The target is an ankyrin repeat domain-containing protein from Alicyclobacillus fastidiosus.

Target sequence: MEFIKHDDPLAISFVRAVKTGNLDALRRLLNEVPGLASKRAIDNKGGSRTTLHVVTDWPGYYPNGPVIVKMLIDAGADPNGSATGGTFSETPLHWAASSDDVDVAAALIDGGANIEVSGGQLVVATAHHWTMQ

Starting binder sequence: SVDYDKVYEVVRDYIDALEEIARTVESPFERDRLFKAARKEVIRKLGEELKANQDVFLQLLDLIAEGKPYDMLTLVKAAKAAQ

Co-folded model of the target and the binder:
């Protein structure tokens, strides 16, 4: 398991590419840094986030979000990897549900995210709600 | 180049939507749903209008996340003046 500090220039560049939906910049970073998609960012408190947590983070709805999810999973990101260091161990799908980001949630599910995890009734109900909207 | 008059209008419309929802919608559940819908729309429009200045887009995203929509107007005015 490999970690990058959240304030490392690589981590900052990655977050910028994701939040602006810059597919060319993201593709370049993934090519230049083997295994980047499966790395974790670690904060000053020892908490960690996967690369998919960036695309699902509040406020959500980042440009090209669903495409970025697919790019990251294809490059080795685990759609079921949990964030650590918080009160609860949350997956990217939990974060997409919290942001009400239906298209990113659908991309995560297409990529193998488990709908029914710990707290699964809430996640399933949220995903069903998004499908009806 | 960026059309900052259009960006200002997008932000103004977002603020107007938030104010209208707060004024007229009594159900907390419905207010939350409508606030989320407004957030989705403003992020979509800002992403389109600010392709040429992604630094301003990222700063506006931060202000949305922080719940500071009136500060977004100040930022857009500053960005227009700097262009």
């Amino acid at each position: 398991m490999e970690f990058i500090k959240h304030d490392d220039p690589l981590a900052i560049s990655f977050v910028r590419a994701v939040k602006t939906g810059n597919l060319d910049a993201l593709r370049r970073l993934l090519n230049e840094v083997p295994g980047l998609a499966s790395k974790r960012a670690i904060d000053n408190k020892g908490g960690s986030r996967t690369t998919l947590h960036v695309v699902t983070d509040w406020p959500g709805y980042y440009p090209n979000g669903p495409v970025i999810v697919k790019m990251l999973i294809d490059a080795g990101a685990d759609p079921n990897g949990s964030a650590t260091g918080g009160t609860f161990s949350e997956t990217p799908l939990h974060w997409a549900a919290s942001s009400d980001d239906v298209d990113v949630a659908a991309a995560l599910i297409d990529g193998g995210a488990n709908i029914e995890v710990s707290g699964g009734q809430l996640v399933v109900a949220t995903a069903h709600h998004w499908t009806m909207q | 180049s960026v059309d900052y008059d259009k960006v200002y209008e997008v932000v103004r419309d977002y603020i107007d939507a938030l104010e209208e929802i707060a004024r007229t919608v009594e159900s907390p559940f419905e207010r939350d749903r409508l606030f989320k819908a407004a957030r989705k729309e403003v992020i979509r429009k800002l992403g389109e209008e600010l392709k040429a200045n992604q630094d301003v887009f990222l700063q506006l995203l931060d202000l949305i996340a922080e719940g500071k929509p009136y500060d977004m107007l100040t930022l857009v005015k500053a960005a227009k003046a700097a262009q």

All structures and effects on binding described here are computed, and none has been measured.

## Mutant 1: D55->Q/I64->V

On binder helix 3, D55 forms a salt bridge with target R16, while I64 only grazes target P59. With both mutated, the modelled interaction gets much weaker, so the starting design remains the parent sequence. Q55 hydrogen-bonds to R16, and V64 makes no lasting contact. Losing the charge pair is the likelier cause, though the mutations cannot be separated.

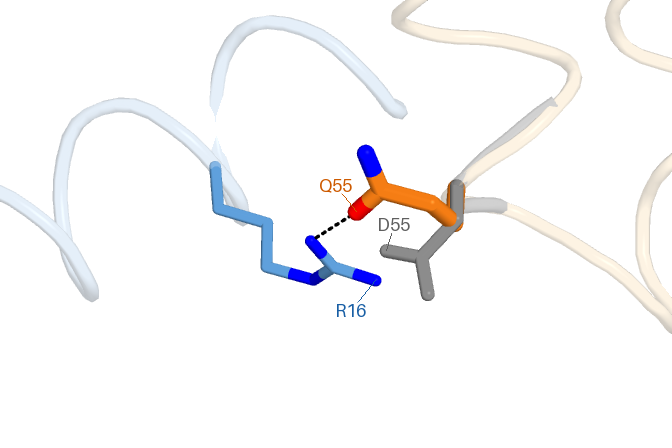
D55->Q beside target R16, with the old binder overlaid on the new pose (old side chain gray, new orange, target blue). Here and below, any dashes link polar atoms that lie close in one sampled model; a bond that most other predictions lack is treated as absent in the text.

## Mutant 2: Q54->N/L58->E

Binder Q54 rests against target T20, and L58 lies across target R16, K19 and T20. This pair ranks far worse and is dropped. N54 hardly reaches T20, and E58 keeps only R16, now with a salt bridge. Binder L61 and D62 pick up target K19, and A65 meets target W58, but these gains apparently cannot replace the packing around T20.

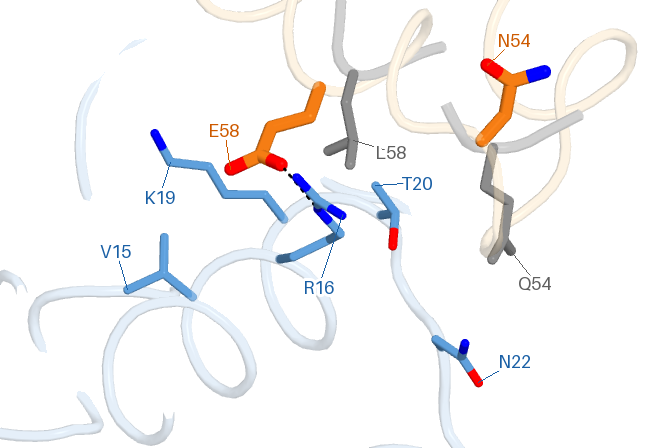
Q54->N/L58->E with target V15, R16, K19, T20 and N22.

## Mutant 3: K36->R/A65->F

K36, on binder helix 2, leans on target D100, and binder A65 sits against target P59. The mutant is predicted to bind much more weakly and is discarded. R36 merely brushes target Y61 and D100, while F65 trades P59 for target W58. Either larger side chain may fit poorly here.

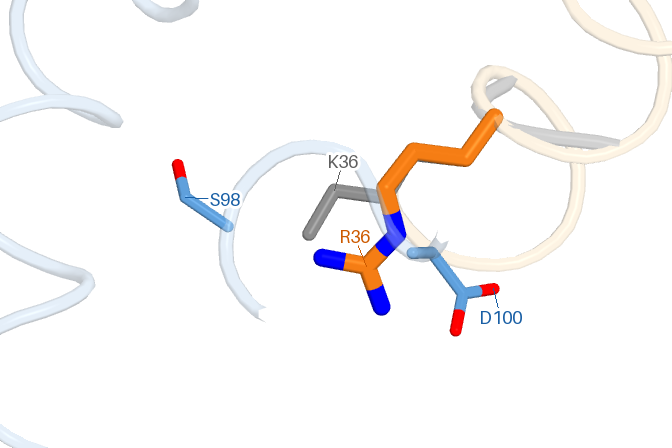
K36->R near target S98 and D100, with the old binder overlaid on the new pose.

## Mutant 4: I43->E

Binder I43, on helix 2, covers the rings of target P59 and Y61. Glutamate ranks far worse, so isoleucine stays. The complex can no longer be modelled reliably, plausibly because burying a carboxylate against these rings strips away its water without supplying a countercharge.

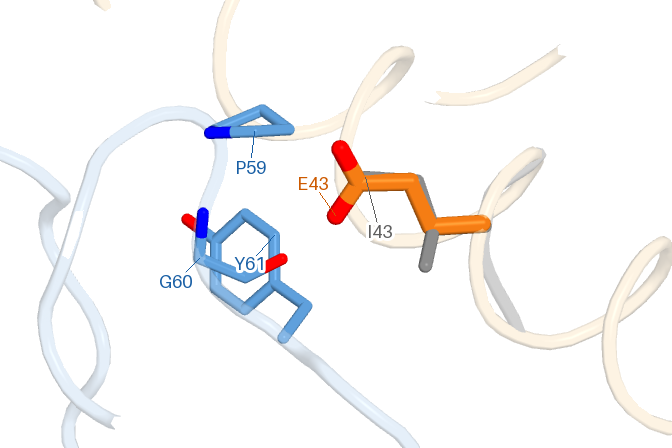
I43->E overlaid on the parent pose, with target P59, G60 and Y61.

## Mutant 5: Q54->D

The binder glutamine that touches target T20 becomes a shorter, acidic residue. The modelled interaction weakens sharply, and the parent sequence stands. No dependable binding arrangement emerges, so I can only suspect that aspartate is too short to preserve the contact.

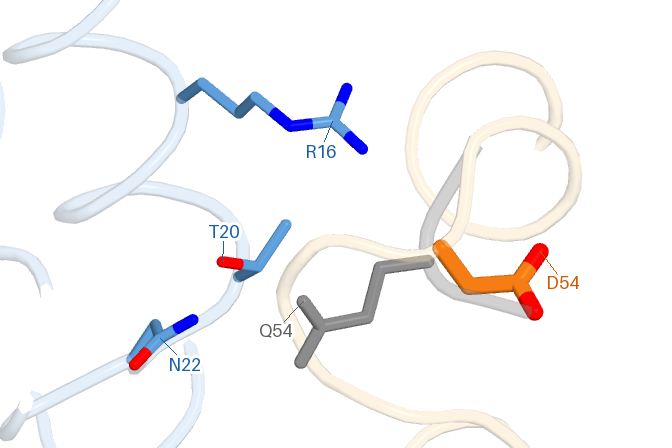
Q54->D overlaid on the parent pose, with target R16, T20 and N22.

## Mutant 6: R39->K

R39, on binder helix 2, lies against target W58 and P59 and hydrogen-bonds to the backbone of target P59 and S99. Lysine ranks far worse and is not kept. The binder's placement becomes uncertain, suggesting that positive charge is not enough: arginine's flat guanidinium can donate hydrogen bonds over a span that lysine cannot cover.

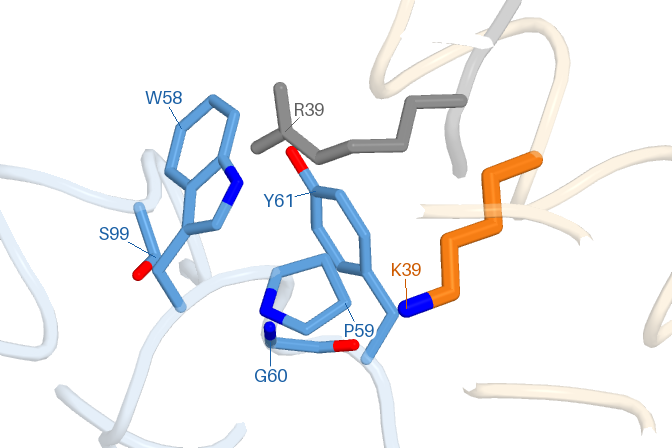
R39->K overlaid on the parent pose, with target W58, P59, G60, Y61 and S99.

## Mutant 7: R39->E

Here the same binder arginine, with its ring packing and backbone hydrogen bonds, gives way to an acid. Predicted binding is far weaker, and R39 is retained. Again there is no trustworthy pose. A carboxylate cannot donate hydrogen bonds to backbone carbonyls, consistent with the site needing the guanidinium itself.

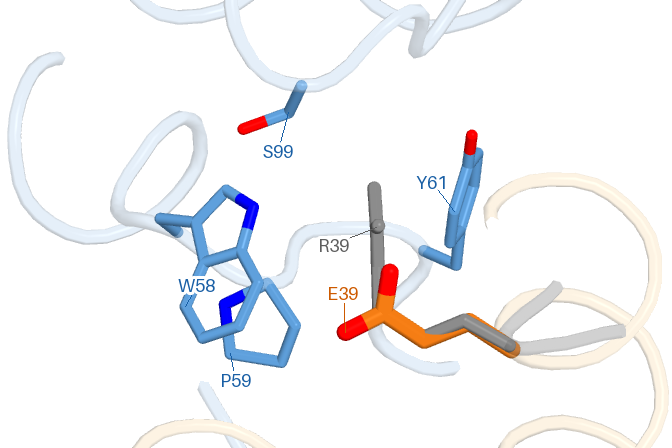
R39->E with target W58, P59, Y61 and S99.

## Mutant 8: D55->E/L61->W

Binder D55 pairs with target R16, and binder L61 contacts target Y62. The double mutant ranks far below the parent sequence, which is kept. Yet E55 preserves the salt bridge, and W61 spreads over target P59, Y62 and P63. The contacts do not explain the loss, although tryptophan's bulk or glutamate's extra length could strain the fit.

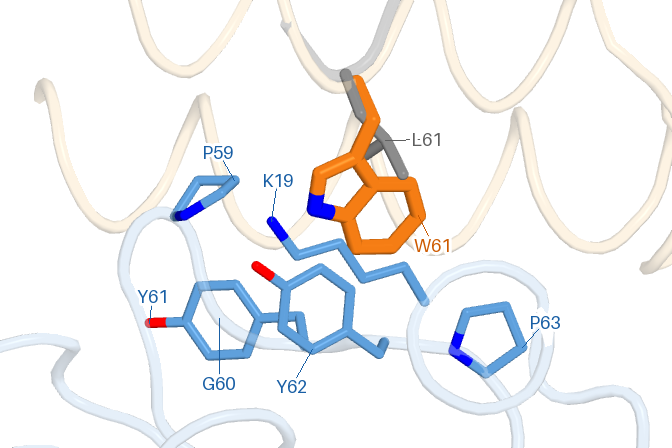
L61->W with target K19 and the loop from P59 to P63.

## Mutant 9: S27->D

S27 sits in a binder loop and has no persistent contact with the target. With aspartate there, the modelled interaction gets much weaker, so serine stays. The binder cannot be placed with confidence, and no direct contact accounts for this. An effect on the loop's own conformation is possible.

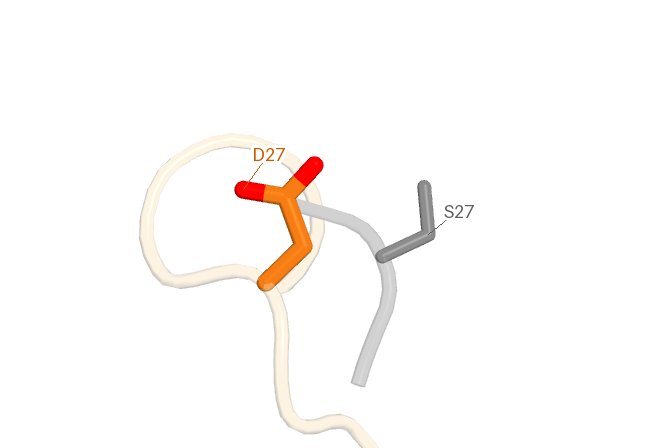
S27->D overlaid on the parent pose, with no target residue close enough to draw.

## Mutant 10: Q54->H

An imidazole replaces the binder amide next to target T20. The mutant ranks far worse and is set aside. Its pose is too uncertain to read, but the rigid ring may be unable to settle where the flexible glutamine does.

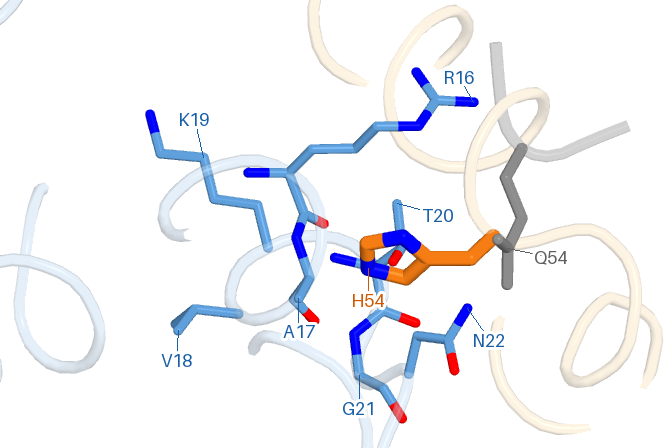
Q54->H overlaid on the parent pose, with target R16 through N22.

## Mutant 11: Q54->E

Binder Q54, resting on target T20, becomes an acid of the same length. This mutant is predicted to bind more tightly and becomes the parent sequence. E54 keeps T20, adds a salt bridge to target R16 and hydrogen-bonds to target N22. Reach and charge seem to matter together, since glutamine lacks the charge, aspartate is shorter, and histidine matches neither shape nor charge.

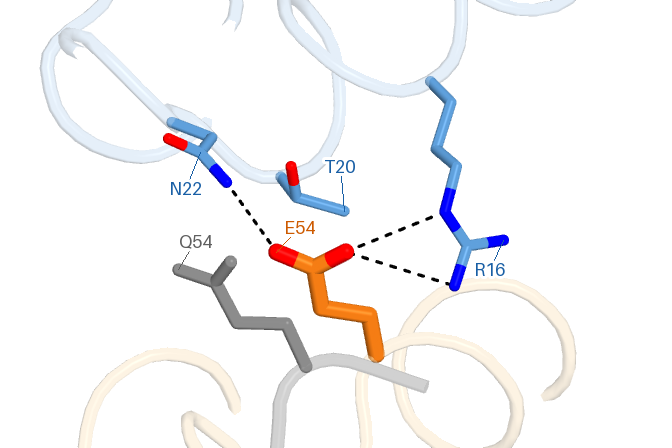
Q54->E with target R16, T20 and N22.

## Mutant 12: R12->E/G47->H

R12, on binder helix 1, has no regular partner on the target, and G47, on helix 2, just skims target P63. The modelled interaction gets stronger, and both mutations join E54 in the parent sequence. The pose shifts, with H47 lying against P63 and hydrogen-bonding to the backbone of target T20, while E12 stays out of the interface. Histidine may fill space that glycine leaves empty, but E12 could contribute indirectly, and neither mutation is tested alone.

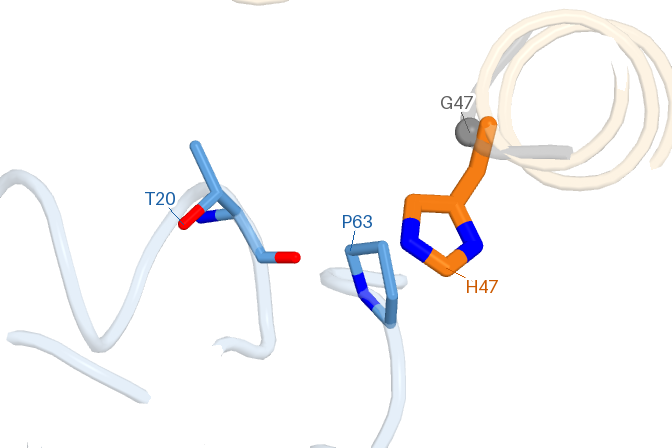
G47->H with target T20 and P63.

## Mutant 13: H47->Y/D55->K

Binder H47 links target P63 and the T20 backbone, while binder D55 pairs with target R16. The result ranks worse, leaving the parent sequence unchanged. Y47 keeps P63 but loses the hydrogen bond, and K55 finds no stable partner, although binder L61 gains target P59. Either lost polar contact could be responsible, as could repulsion between K55 and R16.

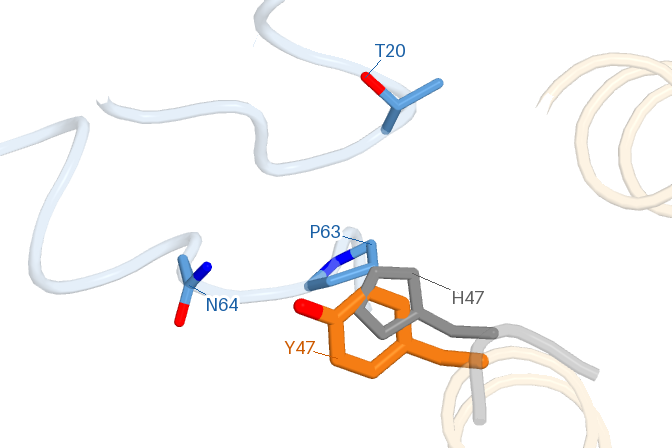
H47->Y with target T20, P63 and N64.

## Mutant 14: K36->L/A65->L

Binder K36 touches target D100, and in this parent sequence A65 both contacts target P59 and makes a backbone hydrogen bond to target W58. The leucines weaken the modelled interaction greatly and are not carried forward. L36 still meets D100, and L65 presses on W58 and P59 without the hydrogen bond. Lost positive charge near D100 and crowding at position 65 are both plausible causes.

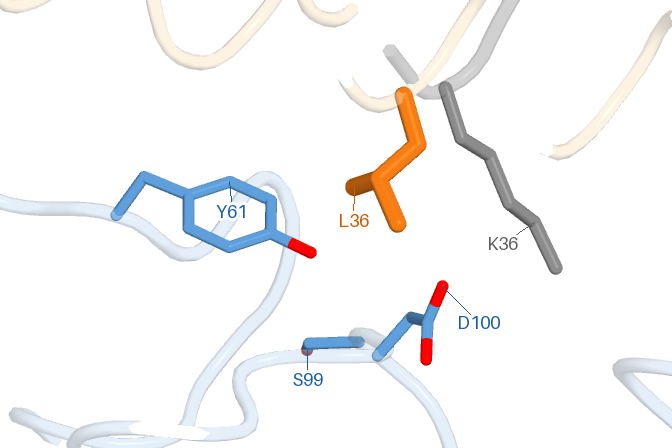
K36->L with target Y61, S99 and D100.

## Mutant 15: I43->A/E54->P

Binder I43 covers target P59 and Y61, and binder E54 engages target R16, T20 and N22. Much weaker binding is predicted, so the parent sequence holds. A43 scarcely reaches Y61, P54 retains only T20, and binder H47 loses its hydrogen bond to the T20 backbone. The cost probably reflects some mix of lost hydrophobic packing and lost polar contacts.

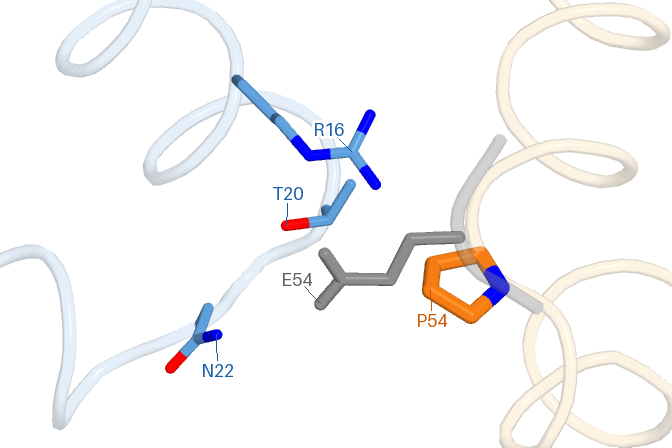
E54->P with target R16, T20 and N22.

## Mutant 16: K40->Y/D55->P

K40, on binder helix 2, lies along target Y61, and binder D55 makes its salt bridge to target R16. This combination ranks far worse and is rejected. Y40 still contacts Y61, but P55 lets go of R16, and binder E54 loses its hydrogen bond to target N22. Proline removes a charge and may distort helix 3, though the tyrosine could share the blame.

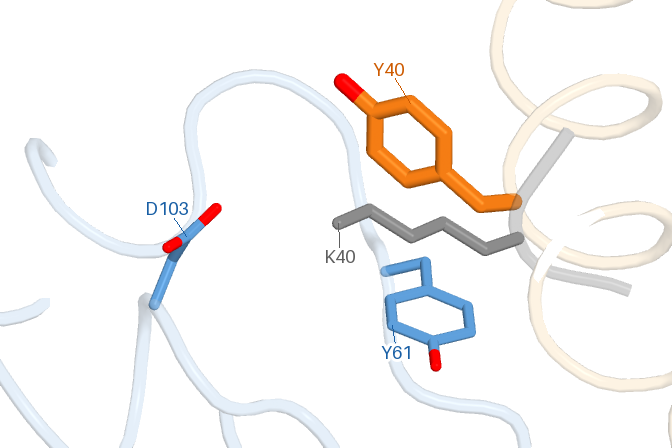
K40->Y with target Y61 and D103.

## What the predictions favor

The best design is mutant 12, which carries R12->E/G47->H/Q54->E and ranks far better than the start, with a confidently modelled interface.

Final binder sequence: SVDYDKVYEVVEDYIDALEEIARTVESPFERDRLFKAARKEVIRKLHEELKANEDVFLQLLDLIAEGKPYDMLTLVKAAKAAQ

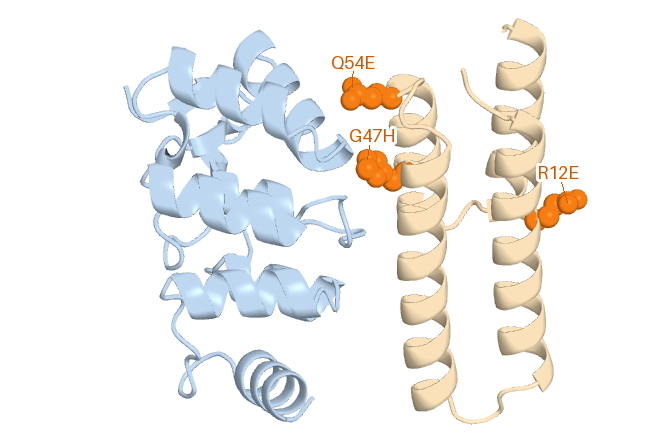
The final complex, with the target pale blue, the binder pale orange and side chains that differ from the start as orange spheres.

Against the target loop from W58 to P63, the predictions favor arginine at binder position 39, to bond with the target backbone, and a hydrophobic isoleucine at 43. Beside target R16, T20 and N22, they favor glutamate at binder position 54, apparently for both its length and its charge. Single mutations support these three choices.

The other preferences rest on contacts and paired mutations, so they are less certain. On binder helix 2 they are lysines at 36 and 40, facing target D100 and Y61, and histidine at 47, between target T20 and P63. On helix 3 they are aspartate at 55 for target R16, hydrophobic F57 (never mutated), L58 and L61, and a small residue at 65.

The predictions argue against replacing binder R39, even with lysine, and against glutamate at 43, aspartate or histidine at 54, and aspartate at loop position 27. More tentatively, they disfavor charge at 58, loss of the acid at 55, bulky side chains at 61 or 65, and proline at 54 or 55.